Designing a minibinder against a GntR-type helix-turn-helix domain

The target is a bacterial protein with a GntR-type helix-turn-helix domain, a fold known for binding DNA. Its site combines helical surface, including Arg38, Pro48, Asn49 and Gln52, with a loop bearing Arg68 and Thr69.

Target sequence: MAWTLDSDRPIFLQIVERIQTDIVSGRYQPGDKLPSVRDLAAEASVNPNTMQKAFAELERTGLVYSRRTSGRFITEDCHMIEQLKTSLATKKMEEFLAQMRQLGFQNDEILSLMNQTMKGEKQ

The binder has 77 residues and meets the site with two helices.

Starting binder sequence: SQEEENEAEKERLEAEYDALKEIDERVFEQIEELQEEMEANGATAESQAILSALIAANYTVLDKLDEVEDKYEALEQ

Every structure and effect on binding here is a computational prediction, not a measurement. Each variant is built on and compared with the current lead, initially the starting binder. Changed residues belong to the binder, and the partners they touch belong to the target.

1. Does binding get better or worse with Glu14 to Tyr and Glu32 to Tyr? In the first helix, Glu14 rests against the target's Arg68 and Glu32 forms a salt bridge with Lys53. Prediction: much worse. Tyr14 touches Arg68 and Thr69, but Tyr32 finds no steady partner. Removing acids beside basic target residues probably hurts, though neither change is tested alone.

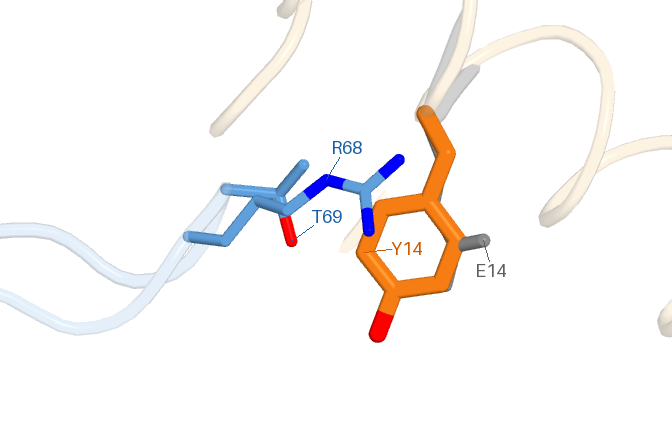
Glu14 to Tyr beside Arg68 and Thr69, with the old side chain gray, the new one orange and target residues blue. The close-ups each come from a single predicted structure, whose polar contacts are dashed; the text counts only contacts that most of the models share.

2. Would Leu62 to Val alter binding? Leu62, in the second helix, nestles among the target's Val37, Arg38, Pro48 and Gln52. Prediction: yes, it weakens. Valine keeps only Arg38 and Pro48, and seems too short to fill the space.

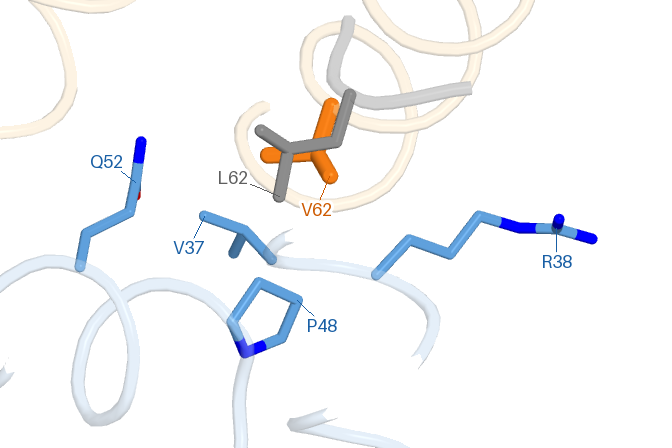
Leu62 to Val among Val37, Arg38, Pro48 and Gln52.

3. Good or bad for binding: Tyr72 to Phe with Glu73 to Tyr? Near the second helix's end, Tyr72 leans on the target's Thr69 and Glu73 pairs with Lys33. Prediction: neither. Phe72 keeps its contact while Tyr73 has no lasting one, suggesting that the hydroxyl and the salt bridge are both dispensable.

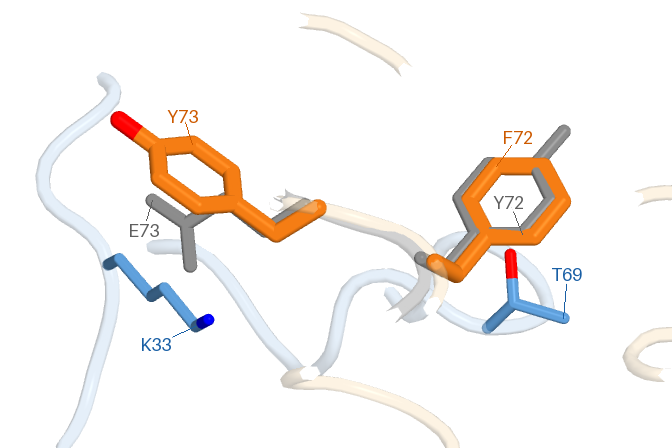
Tyr72 to Phe and Glu73 to Tyr, with Lys33 and Thr69.

4. Do Tyr17 to Asn and Glu73 to Ala enhance affinity? Tyr17, in the first helix, lies against the target's Arg68 and Thr69; Glu73 pairs with Lys33. Prediction: yes, and this variant becomes the lead. Asn17 touches only Thr69, and Ala73 has no steady partner. The binder's Lys21 also no longer sits near the like-charged target Arg72, which may help, but the contacts do not clearly explain the gain.

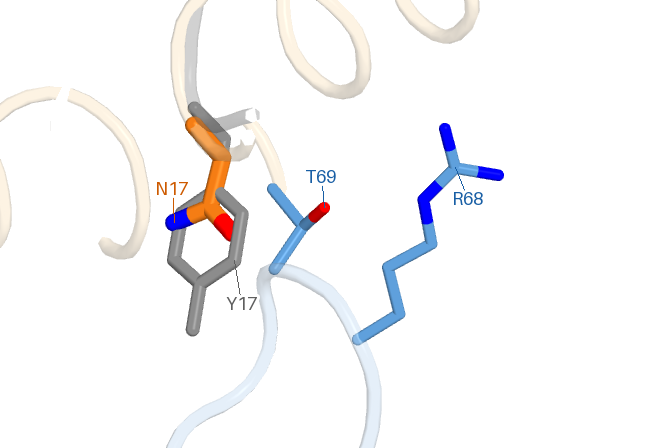
Tyr17 to Asn beside Arg68 and Thr69.

5. With Tyr72 to Asp, replacing the ring against the target's Thr69, would the binder hold on more firmly? Prediction: no, less firmly. Asp72 still touches Thr69 and hydrogen-bonds to it and Ser70. Those bonds may not repay the loss of a broad ring and the cost of shielding a charge from water.

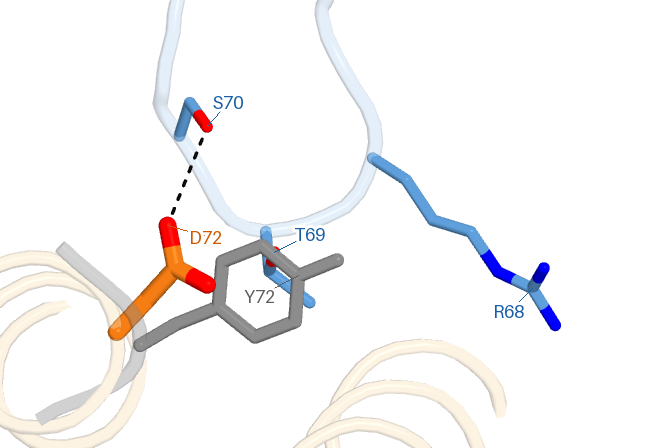
Tyr72 to Asp near Arg68, Thr69 and Ser70.

6. Is binding better or worse with Phe28 to Trp and Glu69 to Asp? Phe28, in the first helix, covers the target's Asn49 and Gln52, while Glu69, in the second, touches Ser70. Prediction: far worse. No reliable bound arrangement emerges. Tryptophan may be too bulky here, but either change could be responsible.

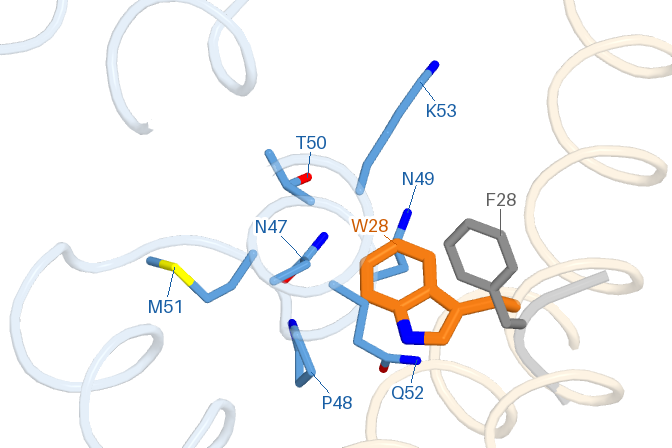
Phe28 to Trp, laid onto the earlier design's pose, near Asn49, Gln52 and Lys53.

7. Would Glu14 to Asp and Leu62 to Asn make the binder bind differently? Glu14 now forms a salt bridge with the target's Arg68; Leu62 contacts Val37, Arg38 and Pro48. Prediction: yes, much more weakly. Asp14 preserves the bridge and adds a hydrogen bond to Thr69, whereas Asn62 retains only Arg38. A polar amide in a greasy spot is the likelier culprit.

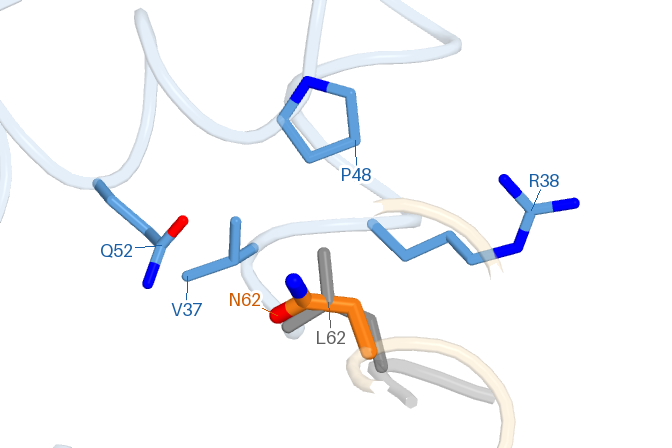
Leu62 to Asn among Val37, Arg38, Pro48 and Gln52.

8. Good or bad for binding: Leu62 to Phe, where leucine meets the target's Val37, Arg38 and Pro48? Prediction: very bad. The ring reaches Gln52 but loses Arg38, and the binder's Phe28 loses Asn49. This spot apparently needs the right shape as well as hydrophobicity.

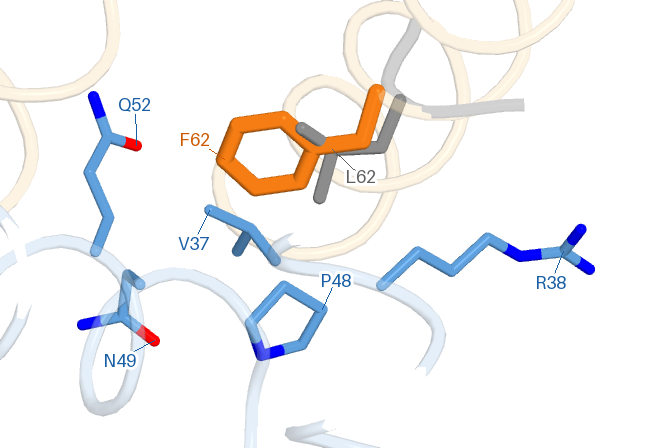
Leu62 to Phe among Val37, Arg38, Pro48, Asn49 and Gln52.

9. Does Asn58 to Met raise affinity over the current lead? Asn58, in the second helix, hydrogen-bonds to the target's Gln52. Prediction: yes, and the change is kept. Methionine lies across Pro48, Asn49 and Gln52. Its flexible nonpolar chain probably buries enough surface to outweigh the lost bond.

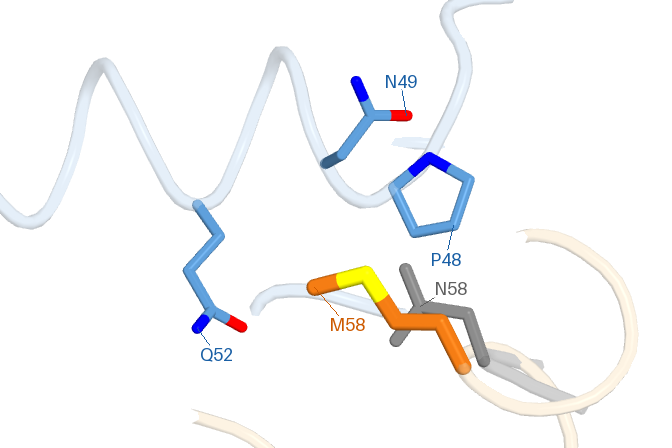
Asn58 to Met against Pro48, Asn49 and Gln52.

10. Would Lys21 to Tyr and Phe28 to Tyr give a firmer hold? In the first helix, Lys21 has no steady partner, while Phe28 covers the target's Asn49, Gln52 and Lys53. Prediction: no, a looser one. Tyr21 only grazes the target's Arg72, and Tyr28 keeps the same neighbours, so the contacts leave the decline unexplained.

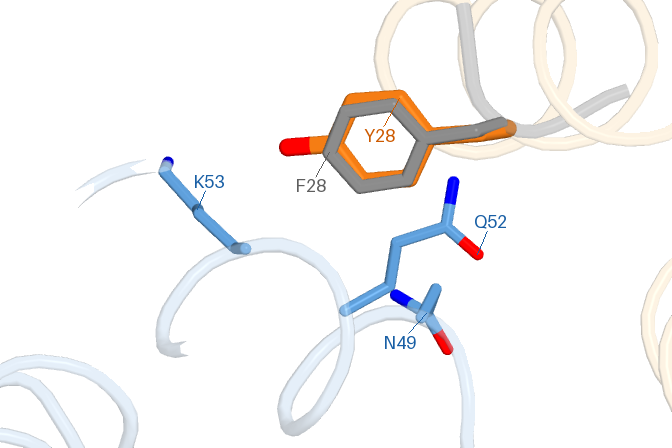
Phe28 to Tyr beside Asn49, Gln52 and Lys53.

11. Does binding improve or worsen with Phe28 to Trp and Glu69 to Met? Phe28 sits on the target's Asn49, Gln52 and Lys53, and Glu69 on Thr69. Prediction: it worsens sharply, with no trustworthy placement of the binder. Trp28 is shared with variant 6, which casts suspicion on its bulk, although both variants also replace Glu69.

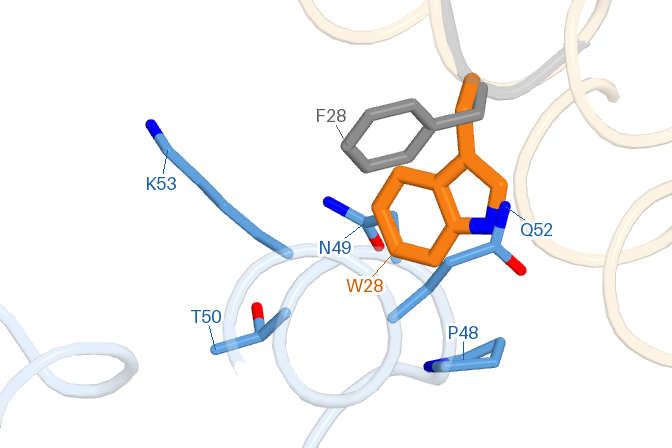
Phe28 to Trp, laid onto the earlier design's pose, near Pro48, Asn49, Gln52 and Lys53.

12. Would Asp24 to Asn and Tyr59 to Trp change binding? Asp24, in the first helix, hydrogen-bonds to the target's Gln52; Tyr59, in the second, rests on Arg38 and Pro48. Prediction: yes, it strengthens, making this the lead. Asn24 keeps the bond without the charge, and Trp59 extends onto Ala41 and Ala42 while retaining tyrosine's partners. Wider nonpolar coverage is a plausible reason, though either change may contribute.

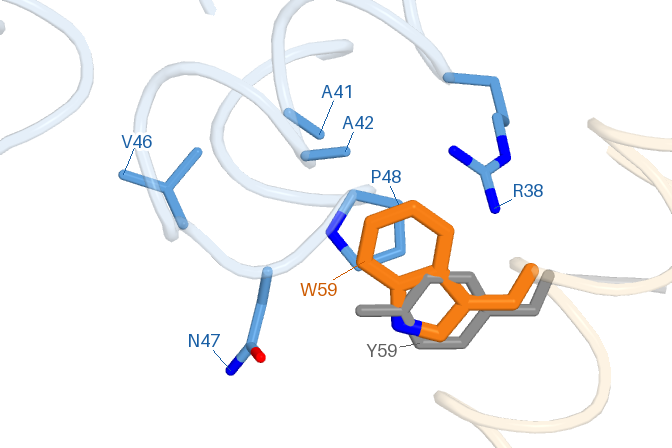
Tyr59 to Trp against Arg38, Ala41, Ala42 and Pro48.

13. Good or bad for binding: Glu33 to Gly with Thr60 to Asp? These residues, one in each helix, make no steady target contact. Prediction: neither. Their replacements also stay clear of the target, which probably explains the indifference.

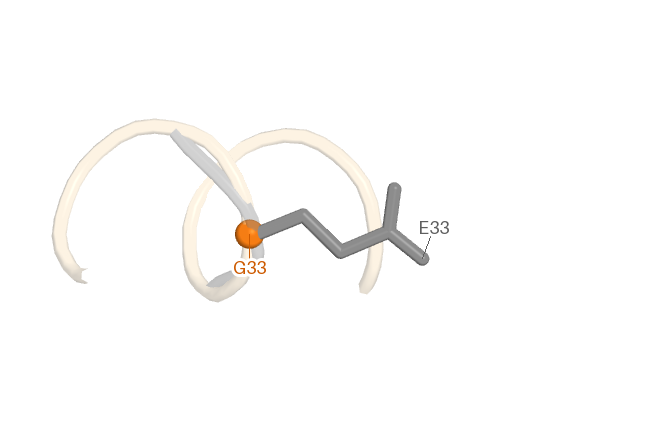
Glu33 to Gly, with no target residue close enough to draw.

14. Is affinity enhanced by Leu62 to Lys and Tyr72 to Leu? Leu62 touches the target's Val37, Arg38 and Pro48, and Tyr72 touches Thr69. Prediction: no, greatly diminished. No dependable complex is found. Lysine would put a positive charge in a nonpolar spot beside Arg38, though losing the ring at 72 may also matter.

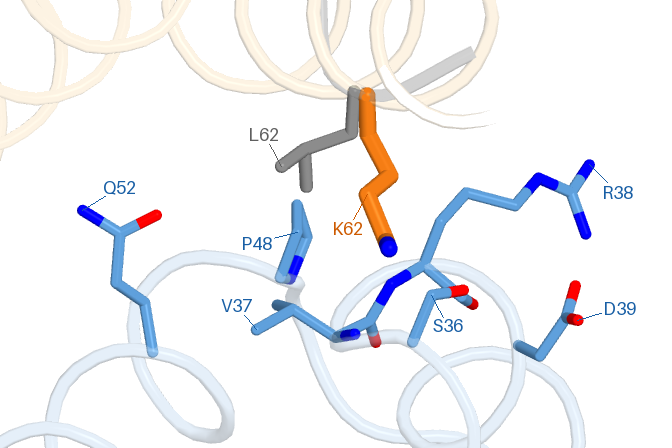
Leu62 to Lys, laid onto the earlier design's pose, near Val37, Arg38, Pro48 and Gln52.

15. With Tyr72 to Trp, enlarging the ring against the target's Thr69, would the binder grip more firmly? Prediction: no, about as firmly as before. Trp72 keeps the contact and adds a hydrogen bond to Thr69. This position seems to accept various aromatic rings.

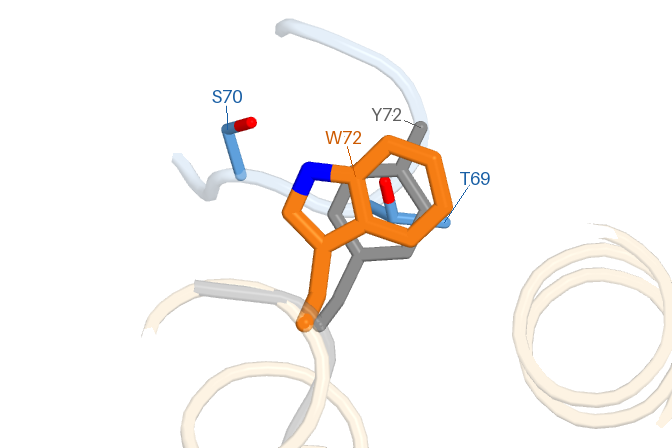
Tyr72 to Trp beside Thr69 and Ser70.

16. Is binding better or worse with Leu62 to Trp and Glu69 to Arg? Leu62 sits among the target's Val37, Arg38 and Pro48, and Glu69 against Thr69. Prediction: far worse. The binder's position becomes uncertain. Tryptophan probably overfills a space that already disfavors phenylalanine, and the charge reversal at 69 could add to the cost.

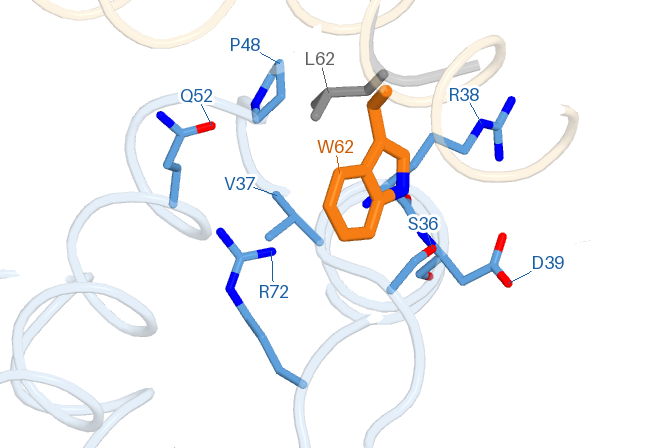
Leu62 to Trp, laid onto the earlier design's pose, near Val37, Arg38, Pro48 and Gln52.

17. Would Glu69 to Ser and Tyr72 to His, both at residues touching the target's Thr69, make any difference to binding? Prediction: essentially none. Ser69 hydrogen-bonds to Thr69's backbone, while His72 rests against Thr69 and bonds to it too. Glutamate thus appears dispensable at 69, which strengthens the case against Trp28.

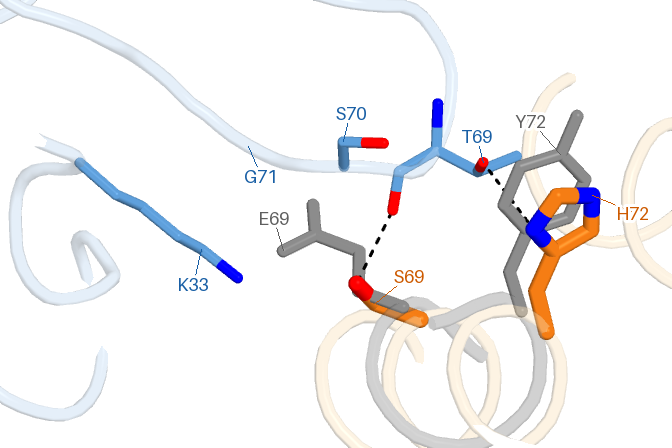
Glu69 to Ser and Tyr72 to His, with Lys33, Thr69, Ser70 and Gly71.

The best design is variant 12, predicted to bind far better than the start, with a confidently modelled interface. It carries Tyr17 to Asn, Asp24 to Asn, Asn58 to Met, Tyr59 to Trp and Glu73 to Ala.

Final binder sequence: SQEEENEAEKERLEAENDALKEINERVFEQIEELQEEMEANGATAESQAILSALIAAMWTVLDKLDEVEDKYAALEQ

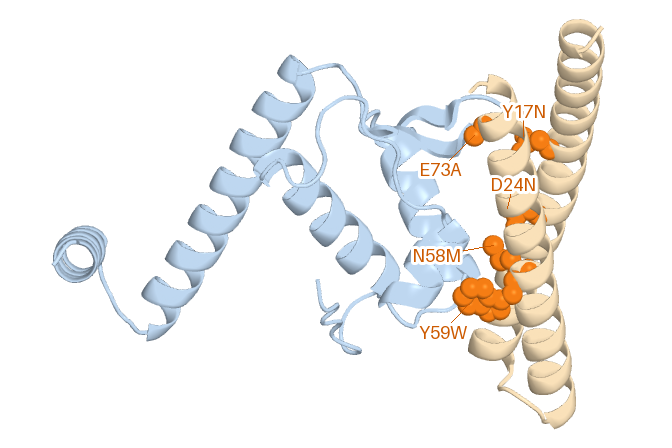
The final complex, with the target pale blue, the binder pale orange and side chains that differ from the start as orange spheres.

What does this target want from a binder? The predictions favor a nonpolar cluster around the target's Pro48: flexible methionine at binder position 58, tryptophan at 59 reaching Ala41 and Ala42, and leucine at 62. Every variant replacing that leucine fares worse, whether with a smaller, larger, polar or charged residue. Phenylalanine looks best at 28, over the target's Asn49, Gln52 and Lys53, although its replacements always come with a second change.

Around this core, the favored design pairs the binder's Glu14 and Asp18 with Arg68, Glu32 with Lys53 and Asp63 with Arg38, while its Asn24 hydrogen-bonds to Gln52. The end near the target's Thr69 is more forgiving: asparagine serves at 17, serine is tolerated at 69, several aromatic rings suit 72, and 73 needs no salt bridge. The predictions argue against replacing Leu62, enlarging Phe28, removing the acids at 14 and 32 together, or trading the ring at 72 for aspartate, even when that brings new hydrogen bonds.